# Redesigning a minibinder against secondary thiamine-phosphate synthase

The target was the secondary thiamine-phosphate synthase enzyme from Synechococcales.

Target sequence: MTSQLLHLSTEAPFQCLSLTGELQRFVQVHGERDGAVVVSTQHTTTAVIVNELEERLLLDLQQWLRQLAPPTAAWKHNDLELRPGIPDDEPRNAHAHLQALLLGHQTTVAVSNGALQLGRYQDVILVELDGPRQRRVSLQWLSA

Starting binder sequence: GEKIKLSFEEYDKLYDKLYAVFDAAYKEYAEAKGLSEEEKEKARNKSGNKLWDLMRENFEILPQ

Here is the predicted structure of the unmutated complex.
């Protein structure tokens, strides 16, 4: 079983980072000619998607997510005074949890003839929803 | 108290504007105090929580 843990630093509250280059390197070093890579975030406030990495589309994504789960709506998770045992700096970030649930935490990319089976406009993207933070993404090789 | 009612479009613009103000204040504070990366994270969380409190206390997003 072959896996790798990526350590990433995000730089903004909302940020999209391409993981495609990291996946290509992972396949080249650790993969086989045929199989798949499972890509999973290890955080409840980030997501992993496959979509077009285009600046204006990503602005639409941020706006769409904010409309569905506004940061400052009355989310019960943000009632910090009612949650025992949390740090005094616990963030009010319920929106990021809900947005992450909408997008998903994992994707699988097939590999054929040593190549990721991605279309021309497809990137594997880590979506930061509660940044800036240190983040971990796991890559797992699945043999054919 | 009475809250100012906002459309989503008004909320979206206001949130970005206020975020920029709170973020700038946080960064100025963090630089002036020479905060470590761990201390910066705590200060950012607290700054974000102040923005949240301000928005909750003063504004309501109208249904779409």
């Amino acid at each position: 079983m072959t896996s790798q843990l990526l350590h990433l630093s995000t730089e903004a509250p909302f940020q999209c980072l391409s993981l495609t280059g990291e996946l290509q390197r992972f396949v080249q070093v650790h993969g086989e000619r045929d199989g798949a890579v499972v890509v999973s975030t290890q955080h409840t406030t980030t997501a992993v998607i496959v979509n077009e990495l285009e600046e204006r589309l990503l602005l639409d994504l941020q706006q769409w997510l904010r409309q569905l789960a506004p940061p400052t709506a009355a989310w019960k998770h943000n009632d910090l005074e009612l949650r025992p045992g949390i740090p005094d700096d616990e963030p009010r970030n319920a929106h990021a949890h809900l947005q992450a649930l909408l997008l998903g935490h994992q994707t699988t990319v097939a590999v054929s003839n040593g190549a990721l089976q991605l279309g021309r406009y497809q990137d594997v993207i880590l979506v930061e929803l509660d940044g800036p933070r240190q983040r971990r993404v796991s890559l797992q090789w699945l043999s054919a | 108290g009475e809250k100012i009612k906002l459309s989503f479009e008004e909320y979206d613009k206001l949130y970005d504007k206020l975020y920029a103000v709170f973020d700038a204040a946080y960064k100025e504070y963090a630089e002036a105090k020479g905060l470590s990366e761990e201390e910066k994270e705590k200060a950012r969380n607290k700054s974000g929580n102040k923005l949240w409190d301000l928005m909750r206390e003063n504004f309501e997003i109208l249904p779409q």

Every structure and binding outcome here was computed, and none was measured.

## 1. Tyr11Leu and Asn49Ala

In the binder's first helix, Tyr11 rested against target Arg66, Pro70 and Pro71 and hydrogen-bonded to Thr72. Asn49, in the second helix, bonded to the target backbone at Glu90 and Arg92.

The variant was a far poorer predicted binder than the starting design and was dropped. The model could not place it reliably, probably because neither leucine nor alanine can form side-chain hydrogen bonds.

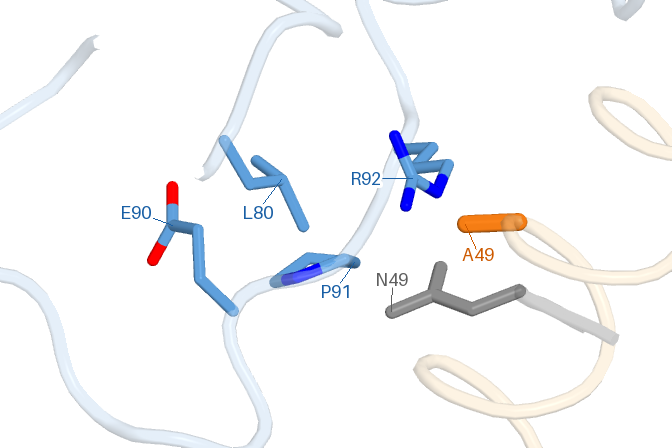
Asn49Ala on the earlier design's pose, with the old side chain gray, the new one orange and target Glu90, Pro91 and Arg92 blue. Throughout, dashed lines are the polar contacts of just the one model drawn; only those that persist from model to model count as bonds in the text.

## 2. Tyr11Phe and Lys46Arg

Binder Tyr11, which bonded to target Thr72, gave up its hydroxyl. Second-helix Lys46, salt-bridged to target Asp88, became another positive residue.

The predicted effect was strongly negative, so the starting design stayed. No dependable complex emerged. The hydroxyl may have been important for holding Thr72, although the bulkier arginine could also have interfered.

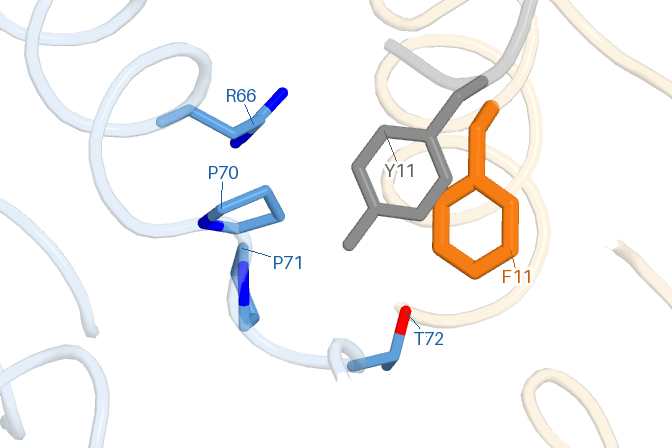
Tyr11Phe on the earlier pose, beside target Arg66, Pro70, Pro71 and Thr72.

## 3. Asn49Ser and Asp53Glu

Both binder residues addressed target Arg92, with Asn49 bonding to its backbone and Asp53 pairing with its charge.

By the model, this variant was much less likely to bind than the starting design, and it was discarded. Its position on the target was uncertain. Polarity and charge were preserved, which suggests that side-chain length and shape mattered at one or both positions.

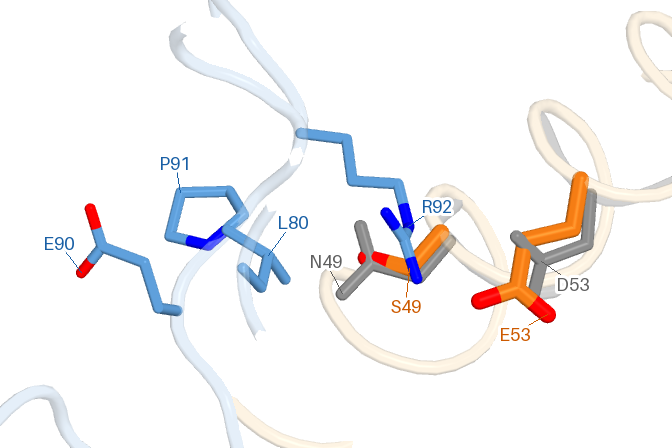
Asn49Ser and Asp53Glu on the earlier pose, near target Glu90, Pro91 and Arg92.

## 4. Glu41Gly and Lys46Gly

Glycine replaced second-helix Glu41 and Lys46, which formed salt bridges with target Arg133 and Asp88, respectively.

The modelled interface deteriorated sharply, leaving the starting design as the best design so far. No convincing arrangement remained. Glycine both removes the charge pairing and tends to destabilize helices, so either effect could have been responsible.

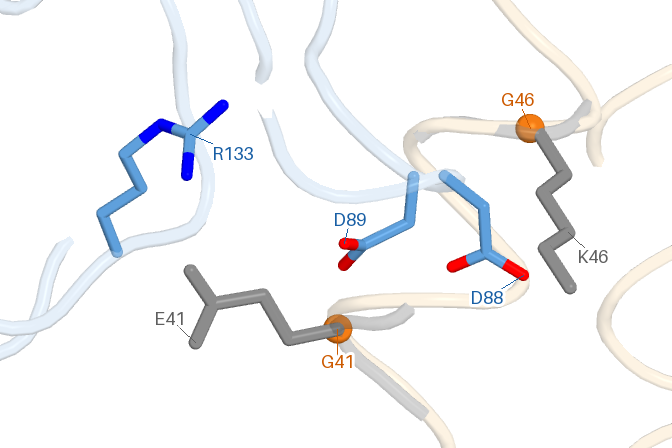
Glu41Gly and Lys46Gly on the earlier pose, with target Asp88, Asp89 and Arg133.

## 5. Gly48Tyr and Arg56Tyr

In the second helix, Gly48 had no lasting contact with the target, while Arg56 lay against target Ala74.

The variant was a better predicted binder and became the best design so far. Tyr48 lay along target Arg92 and bonded to its backbone, and Tyr56 covered Ala73 and Ala74. Binder Asn45 traded its hydrogen bond to target Arg133 for one to Asp89. The rings plausibly covered more loop surface, and replacing glycine may have steadied the helix, but the replacements' contributions could not be separated.

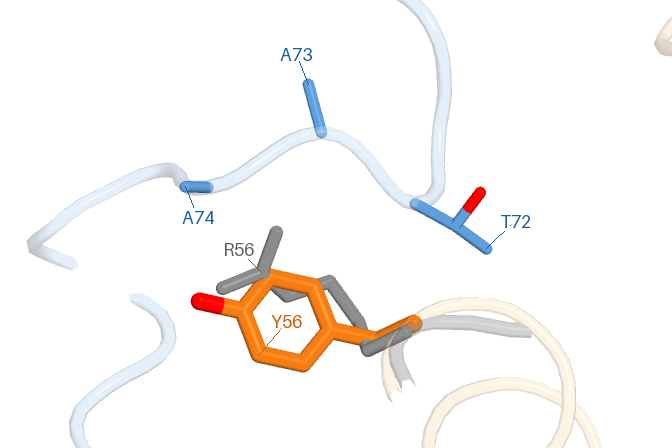
Arg56Tyr beside target Thr72, Ala73 and Ala74.

## 6. Phe8Ser and Tyr56Phe

First-helix Phe8 leaned on target Gln63, Arg66 and Gln67, and the newly adopted Tyr56 touched target Ala73 and Ala74.

Replacing them had a large negative predicted effect, and neither change was kept. The model found no trustworthy placement. Losing the ring at position 8 seems the likelier cause, since phenylalanine at 56 preserves most of tyrosine's surface.

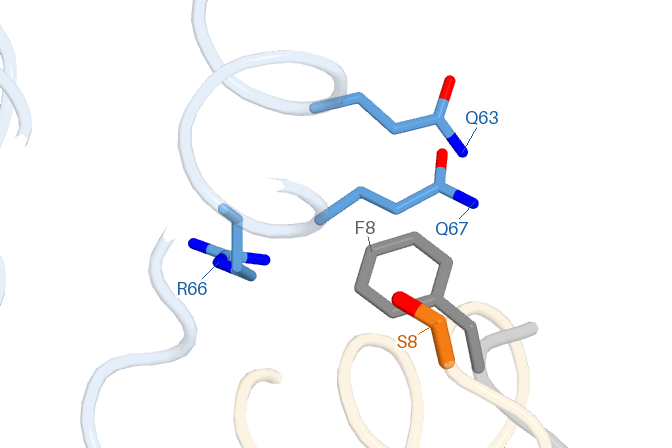
Phe8Ser on the earlier pose, facing target Gln63, Arg66 and Gln67.

## 7. Asp12Ser and Asp23Tyr

In the first helix, Asp12 hydrogen-bonded to target Gln63 and formed a salt bridge with Arg66. Asp23 had no regular partner on the target.

The modelled interface improved, and both replacements were carried forward. Ser12 bonded to target Arg66 through both side chain and backbone. Tyr23 met target Pro132 and bonded to the backbone of target Glu11, while binder Asn45 regained its bond to Arg133. Serine may have compensated for the lost salt bridge while tyrosine widened the interface.

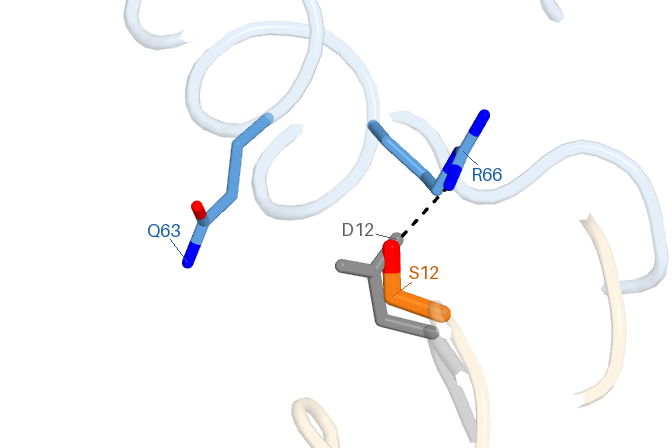
Asp12Ser with target Gln63 and Arg66.

## 8. Leu18Ile and Tyr26Gln

Neither Leu18 nor Tyr26, both in the first helix, touched the target consistently.

By the model, the variant was more likely to bind, and it became the best design so far. The new residues made no lasting target contacts either, while binder Tyr11 and Tyr19 lost their packing against target Pro70 and Pro13, respectively. The contacts did not explain the gain.

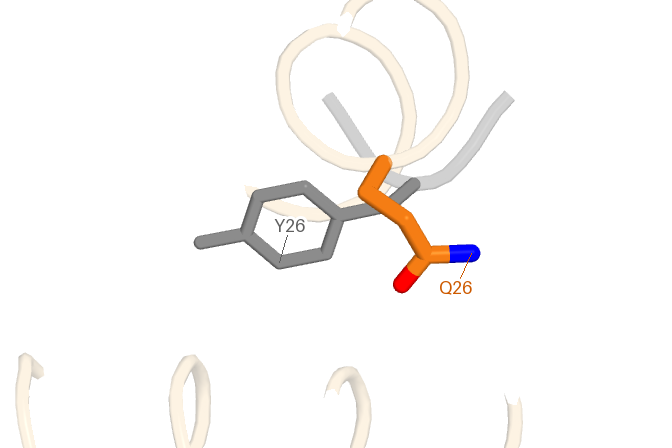
Tyr26Gln, with no target residue near enough to draw.

## 9. Phe8Met and Tyr11Phe

Binder Phe8 sat against target Arg66 and Gln67, while Tyr11 touched Arg66 and bonded to the backbone and side chain of Thr72.

A far poorer predicted binder resulted, and it was set aside. It had no well-defined position on the target. Tyr11Phe had now fared badly with different companion replacements, strengthening the case for the hydroxyl without isolating it.

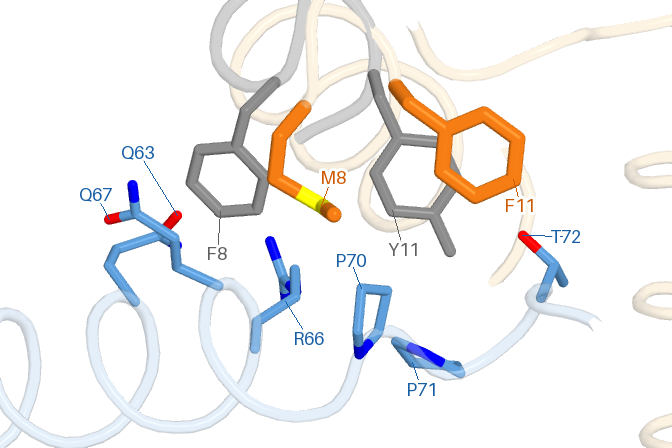
Phe8Met and Tyr11Phe on the earlier pose, near target Arg66, Gln67 and Thr72.

## 10. Ser12Asn and Glu31Lys

Binder Ser12 now hydrogen-bonded to target Gln63 and Arg66. Glu31, farther along the same helix, had no stable target contact before its charge was reversed.

The predicted effect was heavily negative, and both replacements were rejected. The complex could not be modelled with confidence. Size alone is an unconvincing explanation, because the similarly sized aspartate had been accommodated at position 12. Asparagine's different hydrogen-bonding pattern or the charge reversal might have mattered.

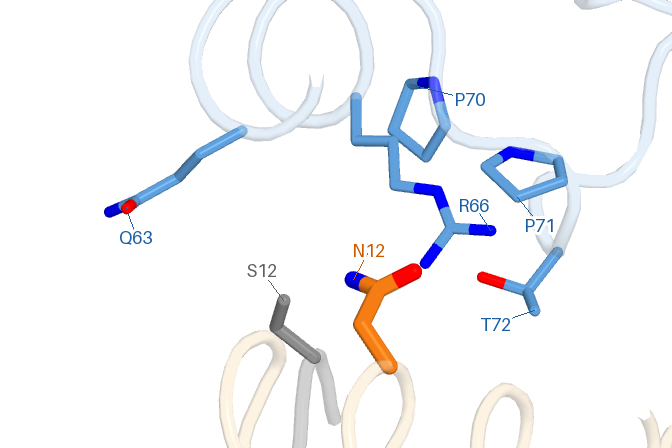
Ser12Asn near target Gln63, Arg66 and Pro71.

## 11. Glu41Ile and Arg44His

Second-helix Glu41 formed a salt bridge with target Arg133. Binder Arg44 touched target Pro132 and bonded to its backbone, but sat near the like charge of Arg133.

The modelled interface deteriorated greatly, and the variant was dropped. Ile41 only grazed target Pro132, Arg133 and Gln134, while His44 touched Pro132 without the hydrogen bond. Binder Tyr19 took over from Tyr23 against target Pro13. The lost polar interactions probably outweighed any relief from charge repulsion.

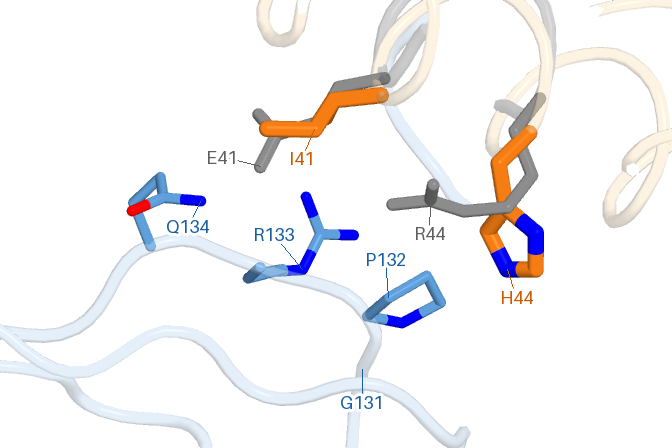
Glu41Ile and Arg44His beside target Pro132, Arg133 and Gln134.

## 12. Glu41Thr and Trp52Gln

Binder Glu41, the partner of target Arg133, was replaced along with second-helix Trp52. The tryptophan nestled against target Thr72, Asn78 and Arg92 and bonded to the backbone of Pro71.

The model judged this variant much less likely to bind, so it was not kept. No reliable binding mode appeared. Glutamine can donate a hydrogen bond but probably could not replace the broad ring, and threonine cannot form a salt bridge.

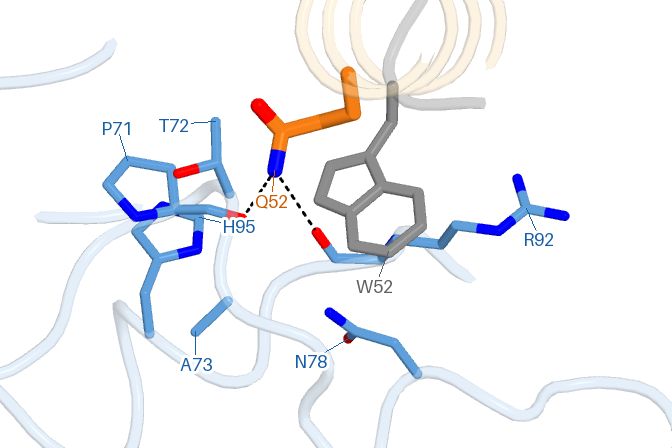
Trp52Gln among target Pro71, Thr72, Asn78 and Arg92.

## 13. Ser12Glu and Asp16Glu

These binder residues, one helical turn apart, converged on target Arg66. Ser12 hydrogen-bonded to it and to Gln63, while Asp16 supplied a salt bridge.

The variant was a much poorer predicted binder than the best design so far and was discarded. Its placement was unresolved. Negative charge had been tolerated at both positions in the starting design, so glutamate's extra length is the more plausible problem.

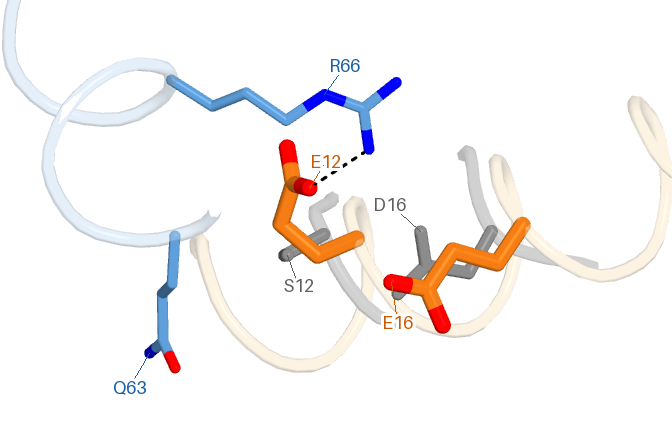
Ser12Glu and Asp16Glu with target Gln63 and Arg66.

## 14. Tyr11Asn and Met55Thr

Binder Tyr11 and Met55 met target Thr72 from different helices, with the tyrosine also hydrogen-bonding to it.

Shortening both had a strongly negative predicted effect, and the best design so far stood. The model could not settle on a complex. Asparagine is polar but probably lacked the reach to imitate tyrosine, and threonine offered less packing surface than methionine.

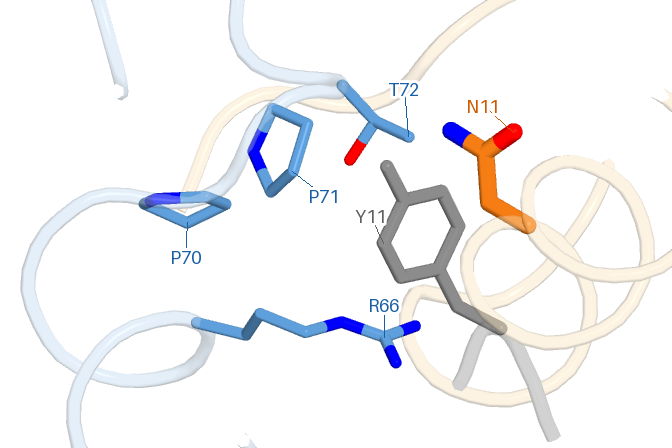
Tyr11Asn near target Arg66, Pro70, Pro71 and Thr72.

## 15. Tyr19Phe and Tyr48Asn

First-helix Tyr19 only brushed target Thr72, whereas binder Tyr48 lay against target Arg92 and bonded to its backbone.

The modelled interface deteriorated severely, so both tyrosines stayed. Phe19 skimmed target Pro13, and Asn48 made no persistent contact. Binder Tyr11, though unchanged, lost its packing against target Arg66 and its bonds to Thr72. Losing the ring at 48 may therefore have let the whole binder shift, though Tyr19Phe could have contributed.

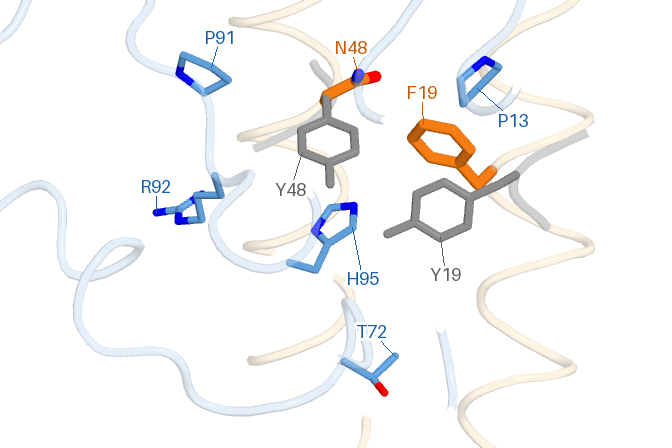
Tyr19Phe and Tyr48Asn with target Pro13, Thr72 and Arg92.

## 16. Tyr23Met and Trp52Lys

Binder Tyr23 rested on target Pro13 and Pro132, and Trp52 spanned target Pro71, Thr72, Asn78 and Arg92.

Binding became far less likely, by the model, and neither replacement was retained. No credible placement was found. Flexible chains may have been poor substitutes for flat rings, and lysine would also have brought positive charge near Arg92.

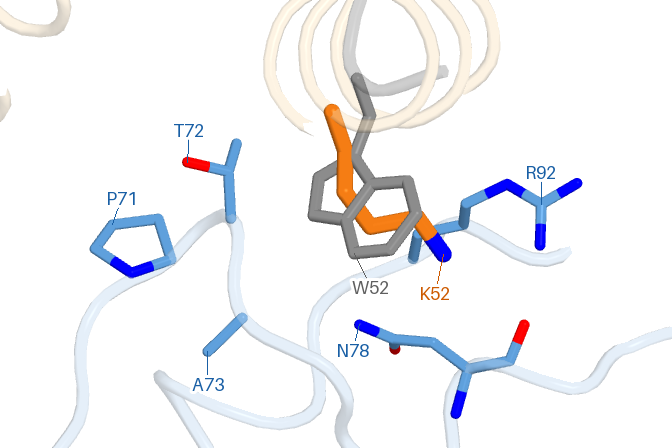
Trp52Lys on the earlier pose, among target Pro71, Thr72, Asn78 and Arg92.

## 17. Trp52Ser and Tyr56Phe

Binder Trp52, which bridged target Thr72 and Arg92, shrank to serine. Tyr56, lying across target Thr72, Ala73 and Ala74, gave up its hydroxyl.

This was a far poorer predicted binder, and it was set aside. Its docking position remained uncertain. Losing tryptophan's surface would fit every variant at position 52, but Tyr56Phe had also appeared only in poorer variants and could not be assumed harmless.

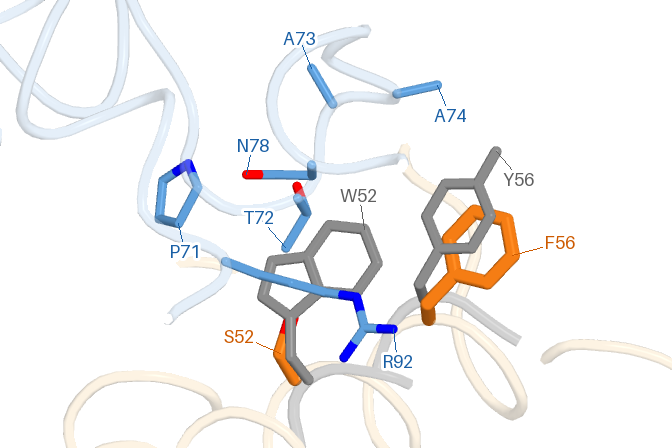
Trp52Ser and Tyr56Phe near target Thr72, Ala73, Ala74 and Arg92.

## The final design and what the target wants

Variant 8 was the overall best and a far better predicted binder than the start. It carried Asp12Ser, Leu18Ile, Asp23Tyr, Tyr26Gln, Gly48Tyr and Arg56Tyr, and its interface was modelled with confidence.

Final binder sequence: GEKIKLSFEEYSKLYDKIYAVFYAAQKEYAEAKGLSEEEKEKARNKSYNKLWDLMYENFEILPQ

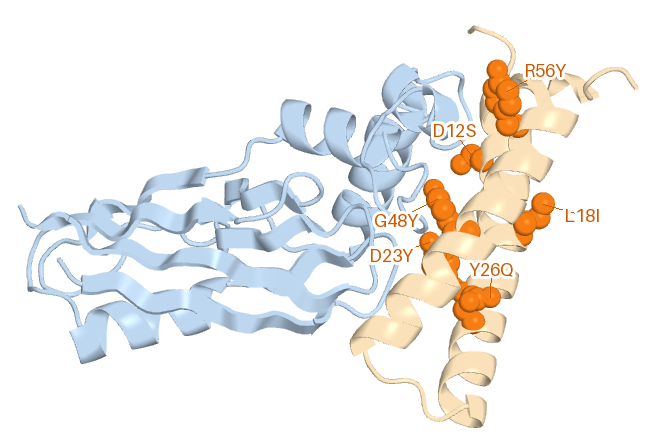
The whole final complex, with the target pale blue, the binder pale orange and side chains that differ from the start as orange spheres.

Because replacements always came in pairs, each position's role is an inference. The predictions favor aromatic binder residues that combine packing with hydrogen bonds to the backbone of target loops: Tyr11 at Thr72, Tyr48 at Arg92 and Trp52 at Pro71. They also favor rings at binder position 8 against target Arg66 and Gln67, at 23 against Pro13 and Pro132, and at 56 against Ala73 and Ala74. Ile18 and Gln26 were favored together, for reasons the contacts did not reveal.

Around the rings, the predictions favor polar side chains of suitable length. Binder Ser12 and Asp16 meet target Arg66, while binder Glu41, Lys46 and Asp53 pair with target Arg133, Asp88 and Arg92, respectively. Binder Arg44, Asn45 and Asn49 bond to the target backbone. The predictions argue against shrinking the interface rings, removing Tyr11's hydroxyl, trading salt bridges for glycines in a helix, or assuming that side chains of the same charge are interchangeable.